Mutating a minibinder against the S1 motif domain of ribonuclease R

The binder covered a patch of strands and adjoining loops on the S1 motif domain of Helicobacter pylori ribonuclease R. On this surface, leucine, valine and isoleucine side chains lie among glycines, with lysines and glutamates nearby. Every structure and outcome described here was computed by a predictive model, and none was measured in the laboratory.

Target sequence: LELLEKEFLGVVLEVKDWVVVGLKEFIGLKVLVKTNKVFKPLEKVRVTITHADLILGQVRGEITERIKEHVS

Starting binder, 74 residues: SKLERAVTRFRSLLNNVRSVVDDEDAIEEFEKLVNRFISEIENLATSEEALDRLIQEGEVAIESLIFKILDAQN

The predicted pose of the binder on its target:
């Protein structure tokens, strides 16, 4: 519940059927994002956590922002 | 196998870092780290517990270095 309103800084680690995002605040925690948007590995993103299943050890979320730092 | 999947995942991350990061010293550091964990997983994982521990340690170390490298590129 405490995690539902917080946005986390993350990086896209894998792009498969789900986008796998690693969080800076919780190294080792993987957030699974189901999206039809196209992401590339190593893009910096902001995510929110929408579901945590402690039995399956799964954390799911939504990517709320693609962080762009390129000038061009 | 779990071993093969982890090694493939680590190699994929190395390739991605090589393609995105311009800092050659950072790439070299990352490559050494990734290769070290691949070697440990392939050569020192003598039980399922040891394999799980080495994979987790590798994921944590690799992710930490990814954030360090990306933060330095500000």
């Amino acid at each position: 519940l405490e995690l539902l309103e917080k946005e986390f800084l993350g990086v896209v680690l894998e792009v498969k059927d789900w986008v796998v995002v690693g969080l800076k605040e919780f190294i080792g925690l993987k957030v699974l994002v189901k999206t039809n948007k196209v992401f590339k590995p190593l893009e910096k993103v902001r995510v929110t956590i929408t579901h945590a299943d402690l039995i399956l050890g799964q954390v799911r979320g939504e990517i709320t922002e693609r962080i762009k730092e390129h000038v061009s | 196998s779990k071993l093969e999947r982890a090694v493939t995942r680590f190699r994929s991350l190395l390739n991605n870092v090589r393609s995105v990061v311009d800092d050659e010293d950072a790439i070299e550091e990352f490559e050494k780290l990734v290769n070290r964990f691949i070697s440990e997983i392939e050569n020192l994982a003598t039980s399922e517990e040891a394999l799980d521990r080495l994979i987790q340690e590798g994921e944590v170390a690799i992710e930490s270095l990814i954030f360090k490298i990306l933060d330095a590129q500000n």

The binder met the target with two helices. From helix 1, Arg9 formed a salt bridge with target Glu14, Leu13 touched the target's own Leu13, and Asn16, Val17 and Val20 gathered around target Leu42. From helix 3, Val60, Glu63, Ile66 and Phe67 lay against nonpolar side chains, while Glu59 and Asp71 paired with target Lys30 and Lys24. Each step applied mutations chosen by a script to the best design so far.

1. R9L/N16E/E63Q/D71N changed the binder's salt bridge partners for target Glu14 and Lys24, along with Asn16, which touched target Pro41 and Leu42, and Glu63, which touched target Leu13 and hydrogen bonded to the Gly28 backbone. The modelled interaction became much weaker. Gln63 kept that hydrogen bond and Asn71 made one to target Lys44, but both salt bridges vanished and binder Val17 left target Leu42. The lost charge pairs may explain part of the decline.

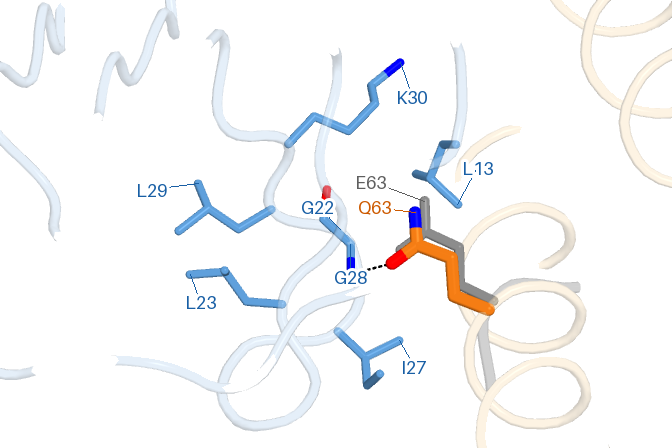
E63Q, with the old side chain in gray, the new one in orange and target residues, including Leu13, Gly28 and Lys30, in blue. The close-ups each come from a single predicted structure, whose polar contacts are dashed; the discussion ignores those that don't recur across predictions.

2. N16D/I27V/E59D/L65Q was also made on the starting design, where Asn16 rested on target Pro41 and Leu42, Glu59 paired with target Lys30, and binder Ile27 and Leu65 had no lasting target contact. The modelled interaction got stronger, making this the best design so far. Both aspartates kept their predecessors' partners, so the contacts do not explain the gain.

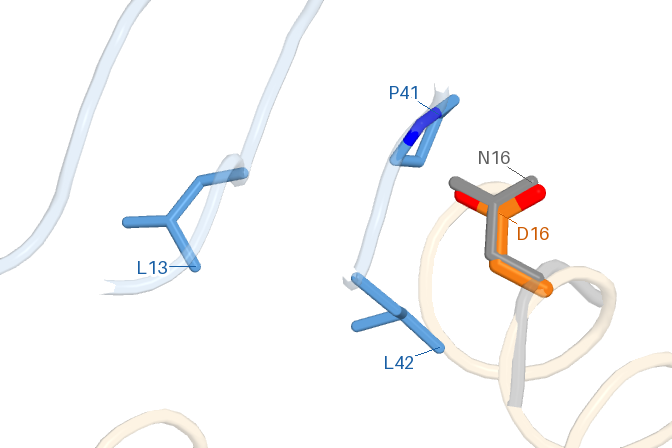
N16D beside target Leu13, Pro41 and Leu42.

3. E63I/S64N/F67Y/N74S replaced binder Glu63, which now also paired with target Lys30, and Phe67, which spread across target Gly10, Val11, Gly22, Leu23, Lys24 and Ile27. Binder Ser64 and Asn74 only grazed target Ile27 and Lys44. The result was a far weaker modelled interaction, with no reliable placement of the binder. Isoleucine cannot make glutamate's polar bonds, and tyrosine's hydroxyl may have fitted poorly where the plain ring sat.

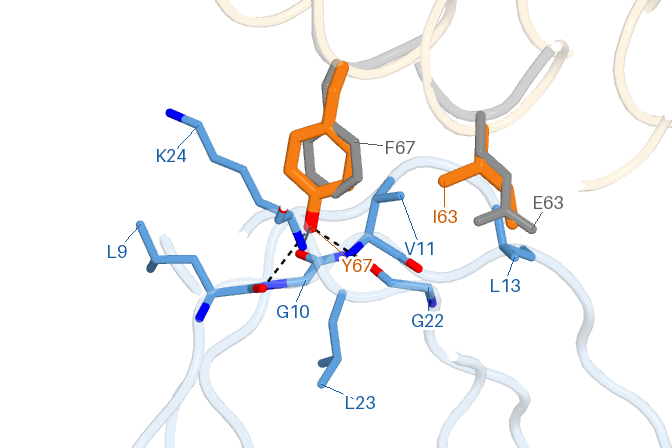
F67Y and E63I with target Gly10, Val11, Leu13, Gly22 and Lys24.

4. D59W/E63N/I66Y/N74L exchanged both acids that paired with target Lys30, as well as Ile66, which lay on target Val11 and Leu42, and the peripheral Asn74. The modelled interaction weakened sharply, and the binder's position became uncertain. Leaving the lysine without a countercharge and adding bulky rings are both plausible causes.

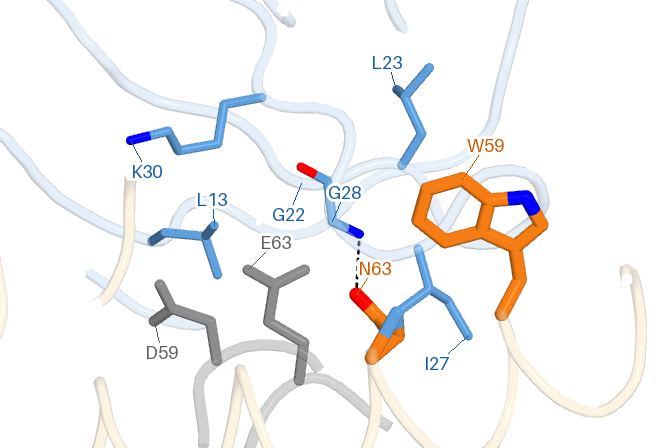
E63N and D59W near target Leu13, Gly28 and Lys30.

5. S64N/L70A altered a binder serine that brushed target Ile27 and a leucine resting against target Val11 and Lys44. The modelled interaction came out much weaker. Asn64 still brushed its partner, but Ala70 no longer reached target Val11. Elsewhere, binder Ile66 gained target Leu13, while Asp16 lost target Leu42 and Asp59 lost its salt bridge. Alanine was perhaps too small to support this end of the helix, although S64N may have contributed.

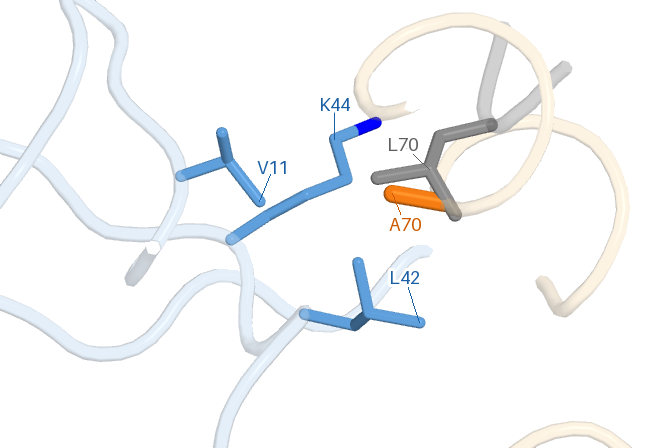
L70A facing target Val11, Leu42 and Lys44.

6. E63I/S64F/F67L/N74Q changed the binder glutamate bonded to target Gly28 and Lys30, the ring over target Gly10 and Gly22, and two lightly touching residues. This made the modelled interaction far weaker and left no dependable bound structure. As in step 3, positions 63 and 67 changed together, so lost polar bonds and altered packing could each have been responsible.

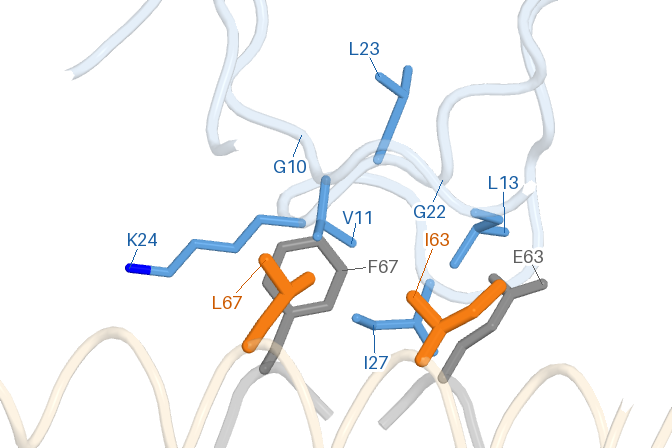
F67L and E63I among target Val11, Leu13, Lys24 and Ile27.

7. D16S/V17A/E63R/I66M involved three binder residues that touched target Leu42, plus Glu63, a partner of target Lys30. A much weaker modelled interaction followed, and the new contacts could not be assigned with confidence. Arginine probably met repulsion from the lysine, and the smaller residues at 16 and 17 may have covered the leucine less well.

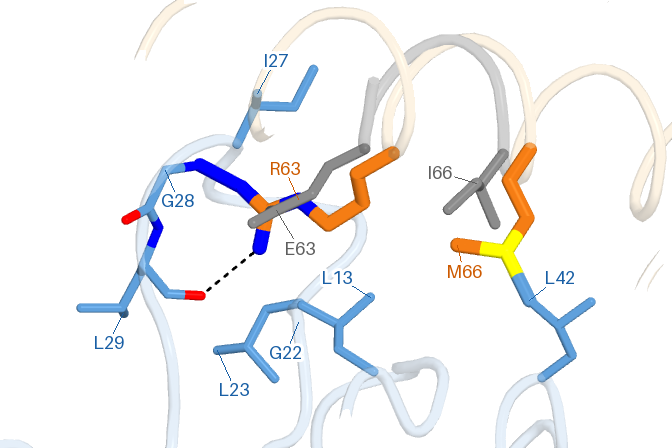
E63R and I66M with target Leu13, Ile27, Gly28 and Leu42.

8. In D16N/E63D/F67L/L70K, the old binder residues had touched, among others, target Pro41, Gly28, Gly22 and Val11, respectively. The modelled interaction was far weaker, with no trustworthy arrangement of the two chains. Aspartate retained the charge at 63 but may have lacked the reach, and the substitutions at 67 and 70 could matter as much.

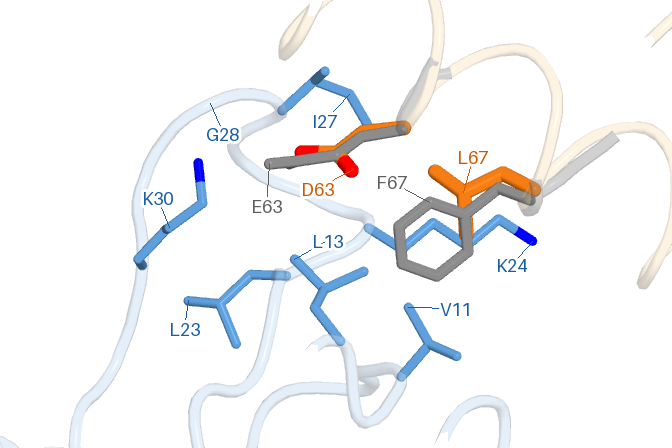
F67L and E63D, overlaid on the earlier design's pose, with target Val11, Gly28 and Lys30.

9. R5D/S19R changed two residues of binder helix 1, neither in regular contact with the target. The modelled interaction strengthened, and both mutations were carried forward with those of step 2. Asp5 made no lasting contact, while Arg19 just reached target Pro41. The longer side chain may have extended the interface, but so light a touch is a thin explanation.

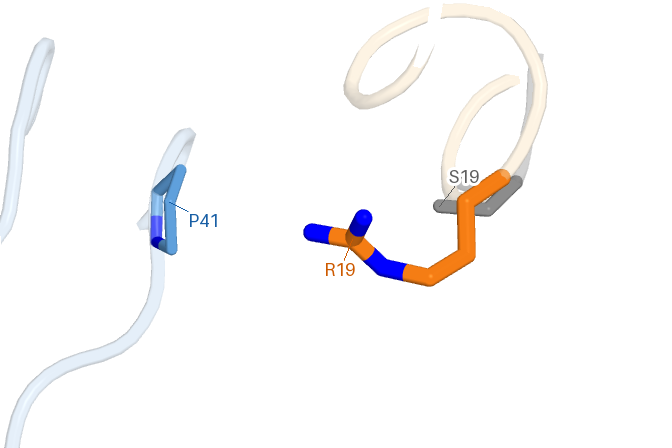
S19R next to target Pro41.

10. V17K/D59L/E63R/N74L replaced a binder valine on target Leu42, the two acids at target Lys30, and Asn74, which now hydrogen bonded to target Glu69. The modelled interaction grew much weaker, and the binder could not be placed reliably. Removing both acids and putting a positive charge near the lysine was likely unfavorable, as was setting a charged residue against the leucine.

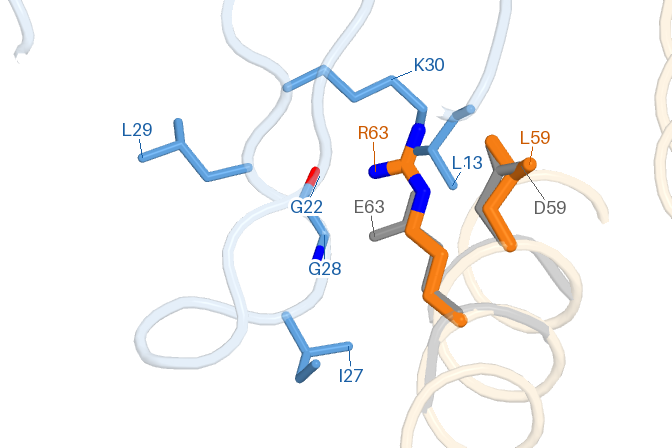
E63R and D59L, overlaid on the earlier design's pose, near target Leu13, Gly28 and Lys30.

11. F67L/L70F swapped two binder side chains, the broadly contacting ring at 67 and the leucine on target Val11 and Lys44. Although the composition was unchanged, the modelled interaction became far weaker. Phe70 added target Leu42, but Leu67 lost target Gly10, Gly22 and Leu23. Binder Ser64 displaced Val60 as a contact of target Ile27, and Glu63 lost its salt bridge. Glycines leave room for a flat ring to approach the backbone, which may be why a ring elsewhere was no substitute.

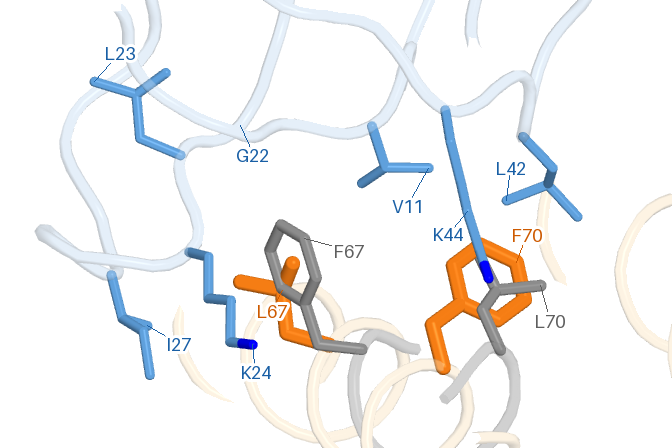
F67L and L70F against target Val11, Gly22, Lys24, Leu42 and Lys44.

12. E63Q/F67I/L70V/N74Y changed the binder glutamate at target Lys30, two residues on target Val11, and the asparagine bonded to target Glu69. The modelled interaction weakened greatly. Val70 and Tyr74 kept their partners, and Gln63 held the backbone hydrogen bond without the salt bridge. Ile67 touched only target Lys24, and binder Val60 lost target Ile27. Reduced packing and the missing charge probably both played a part.

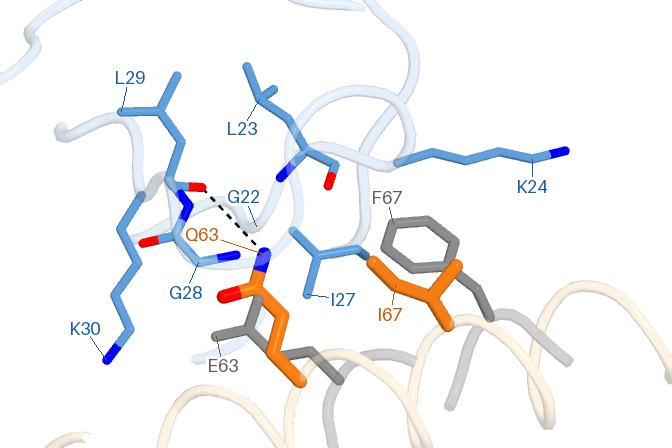
E63Q and F67I beside target Gly22, Lys24, Gly28 and Lys30.

13. D16N/R19S/D59E/Q65L restored four starting residues. Binder Asp16 had touched target Pro41 and Leu42, Arg19 had grazed that proline, Asp59 had paired with target Lys30, and Gln65 had no stable partner. The modelled interaction got weaker, so the reversions were discarded. Only the faint contact at 19 disappeared. At least one of the four earlier mutations seems to have helped, but this step could not show which.

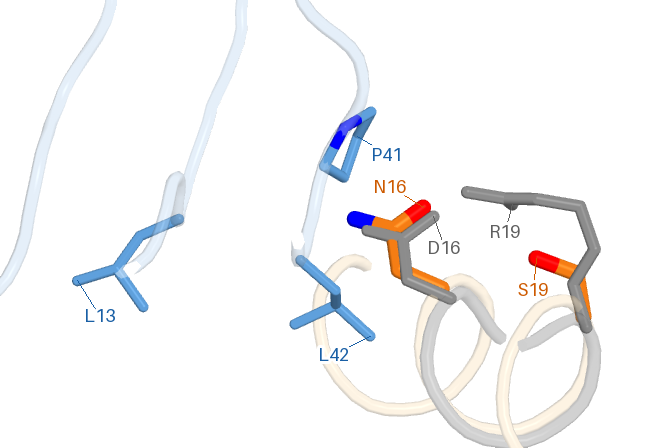
D16N and R19S near target Leu13, Pro41 and Leu42.

14. S12N/E40R/E42R/Q56H altered residues across all three binder helices, none with a persistent target contact. The modelled interaction became stronger, and this variant took over as the best design so far. The new residues also stayed off the target. Binder Arg19, however, gained a hydrogen bond to the backbone of target Pro41, while Arg9 came near the like-charged target Lys30. An indirect shift in how the binder sat is possible, but the cause remained unclear.

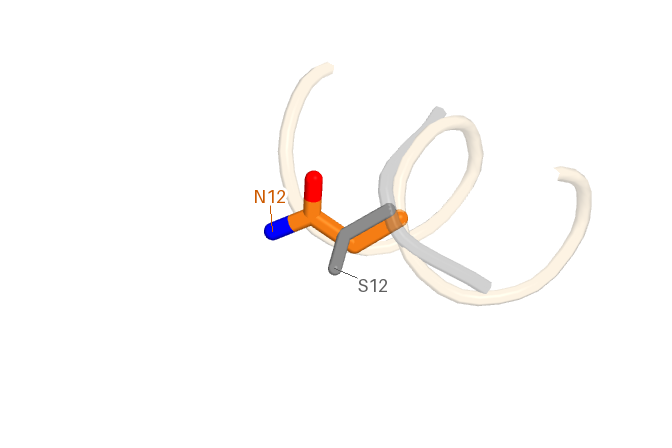
S12N, with no target residue close enough to be drawn.

15. D16I/S64M/L70K/N74K replaced binder Asp16 on target Pro41 and Leu42, Ser64 at the edge of target Ile27, and Leu70 and Asn74, now resting on target Lys44 and Glu69. The modelled interaction turned much weaker. Met64 pressed against target Ile27, and Lys70 bonded to target Glu69 and the Leu42 backbone. Yet the binder lost the Arg19 hydrogen bond, the Glu63 salt bridge and the contacts at 20 and 74. The new bonds apparently did not make up for these losses.

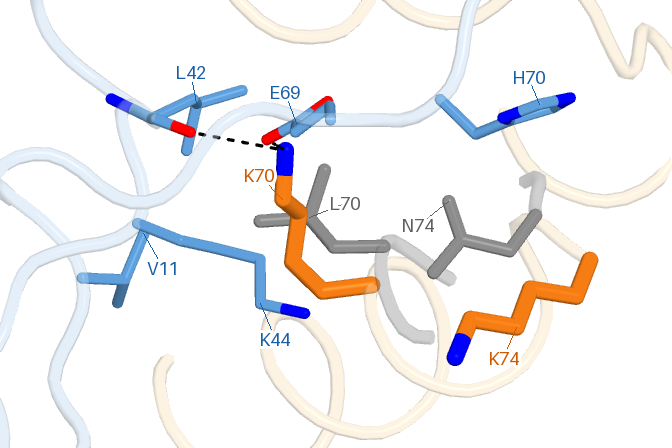
L70K and N74K with target Leu42, Lys44, Glu69 and His70.

16. V60M/L70N/Q73N/N74Q changed binder Val60 on target Ile27, Leu70 on target Lys44, Gln73, which skimmed target Glu69 and His70, and Asn74 on that same glutamate. The outcome was a weaker modelled interaction. Met60 and Asn70 kept their partners, but Gln74 lost contact and binder Arg19 lost its hydrogen bond. Polar asparagine may pack less well than leucine against a lysine's carbon chain, though its effect was not isolated.

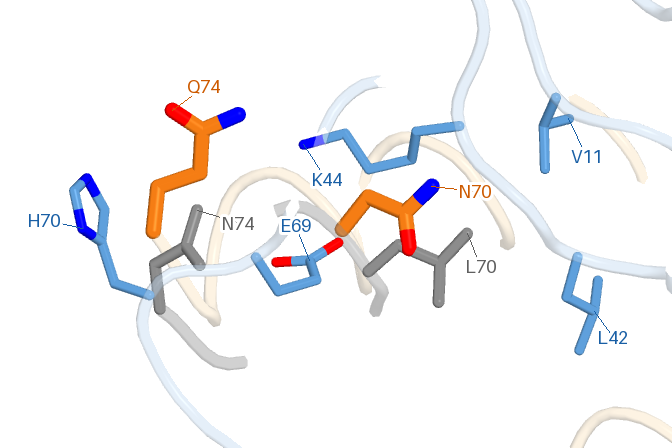
L70N and N74Q near target Val11, Lys44, Glu69 and His70.

17. L13Y/R19L/E63A/F67H replaced the binder leucine on target Leu13, the residues hydrogen bonded to target Pro41 and Gly28, and the ring over target Gly10 and Gly22. The modelled interaction ended up far weaker, without a well-defined binding position. Leucine and alanine side chains cannot form those hydrogen bonds, and histidine may have been too polar for the ring's site.

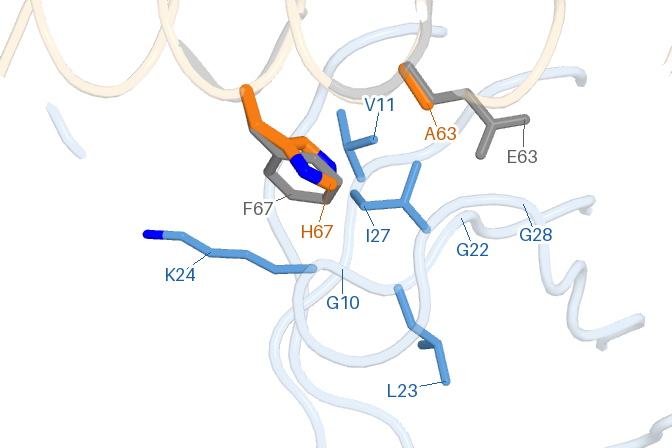
F67H and E63A, overlaid on the earlier design's pose, with target Gly10, Val11, Gly22 and Gly28.

The best design overall came from step 14 and combined N16D/I27V/E59D/L65Q, R5D/S19R and S12N/E40R/E42R/Q56H. Its modelled interaction was much stronger than that of the starting design, and its interface was predicted with confidence.

Final binder: SKLEDAVTRFRNLLNDVRRVVDDEDAVEEFEKLVNRFISRIRNLATSEEALDRLIHEGDVAIESQIFKILDAQN

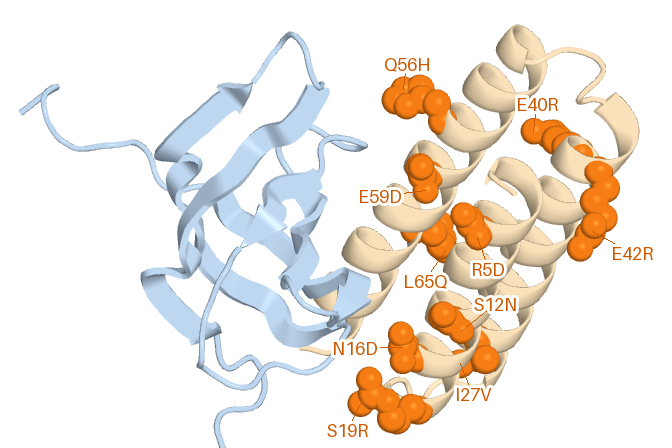
The final complex, with the target in pale blue, the binder in pale orange and side chains that differ from the start as orange spheres.

Against this target, the predictions favored preserving the middle of binder helix 3. That meant phenylalanine at 67, lying over target Gly10, Val11 and Gly22, and glutamate at 63, reaching both the target's Gly28 backbone and Lys30. Leucine at 70 was preferred, against target Lys44. Every variant that changed one of these three positions had a weaker modelled interaction, although each carried other mutations too.

Around them, the favored binder kept aliphatic side chains at 13, 17, 20, 60 and 66 to cover target Val11, Leu13, Ile27 and Leu42. It offered Asp59 to target Lys30, Asp71 to target Lys24 and Lys44, and Asp16 and Arg19 to the loop at target Pro41. The predictions argued against removing or reversing the acids that face lysines, and against replacing or moving the ring. The predicted gains came from groups of mutations at the rim or away from the target, which left the central contacts intact.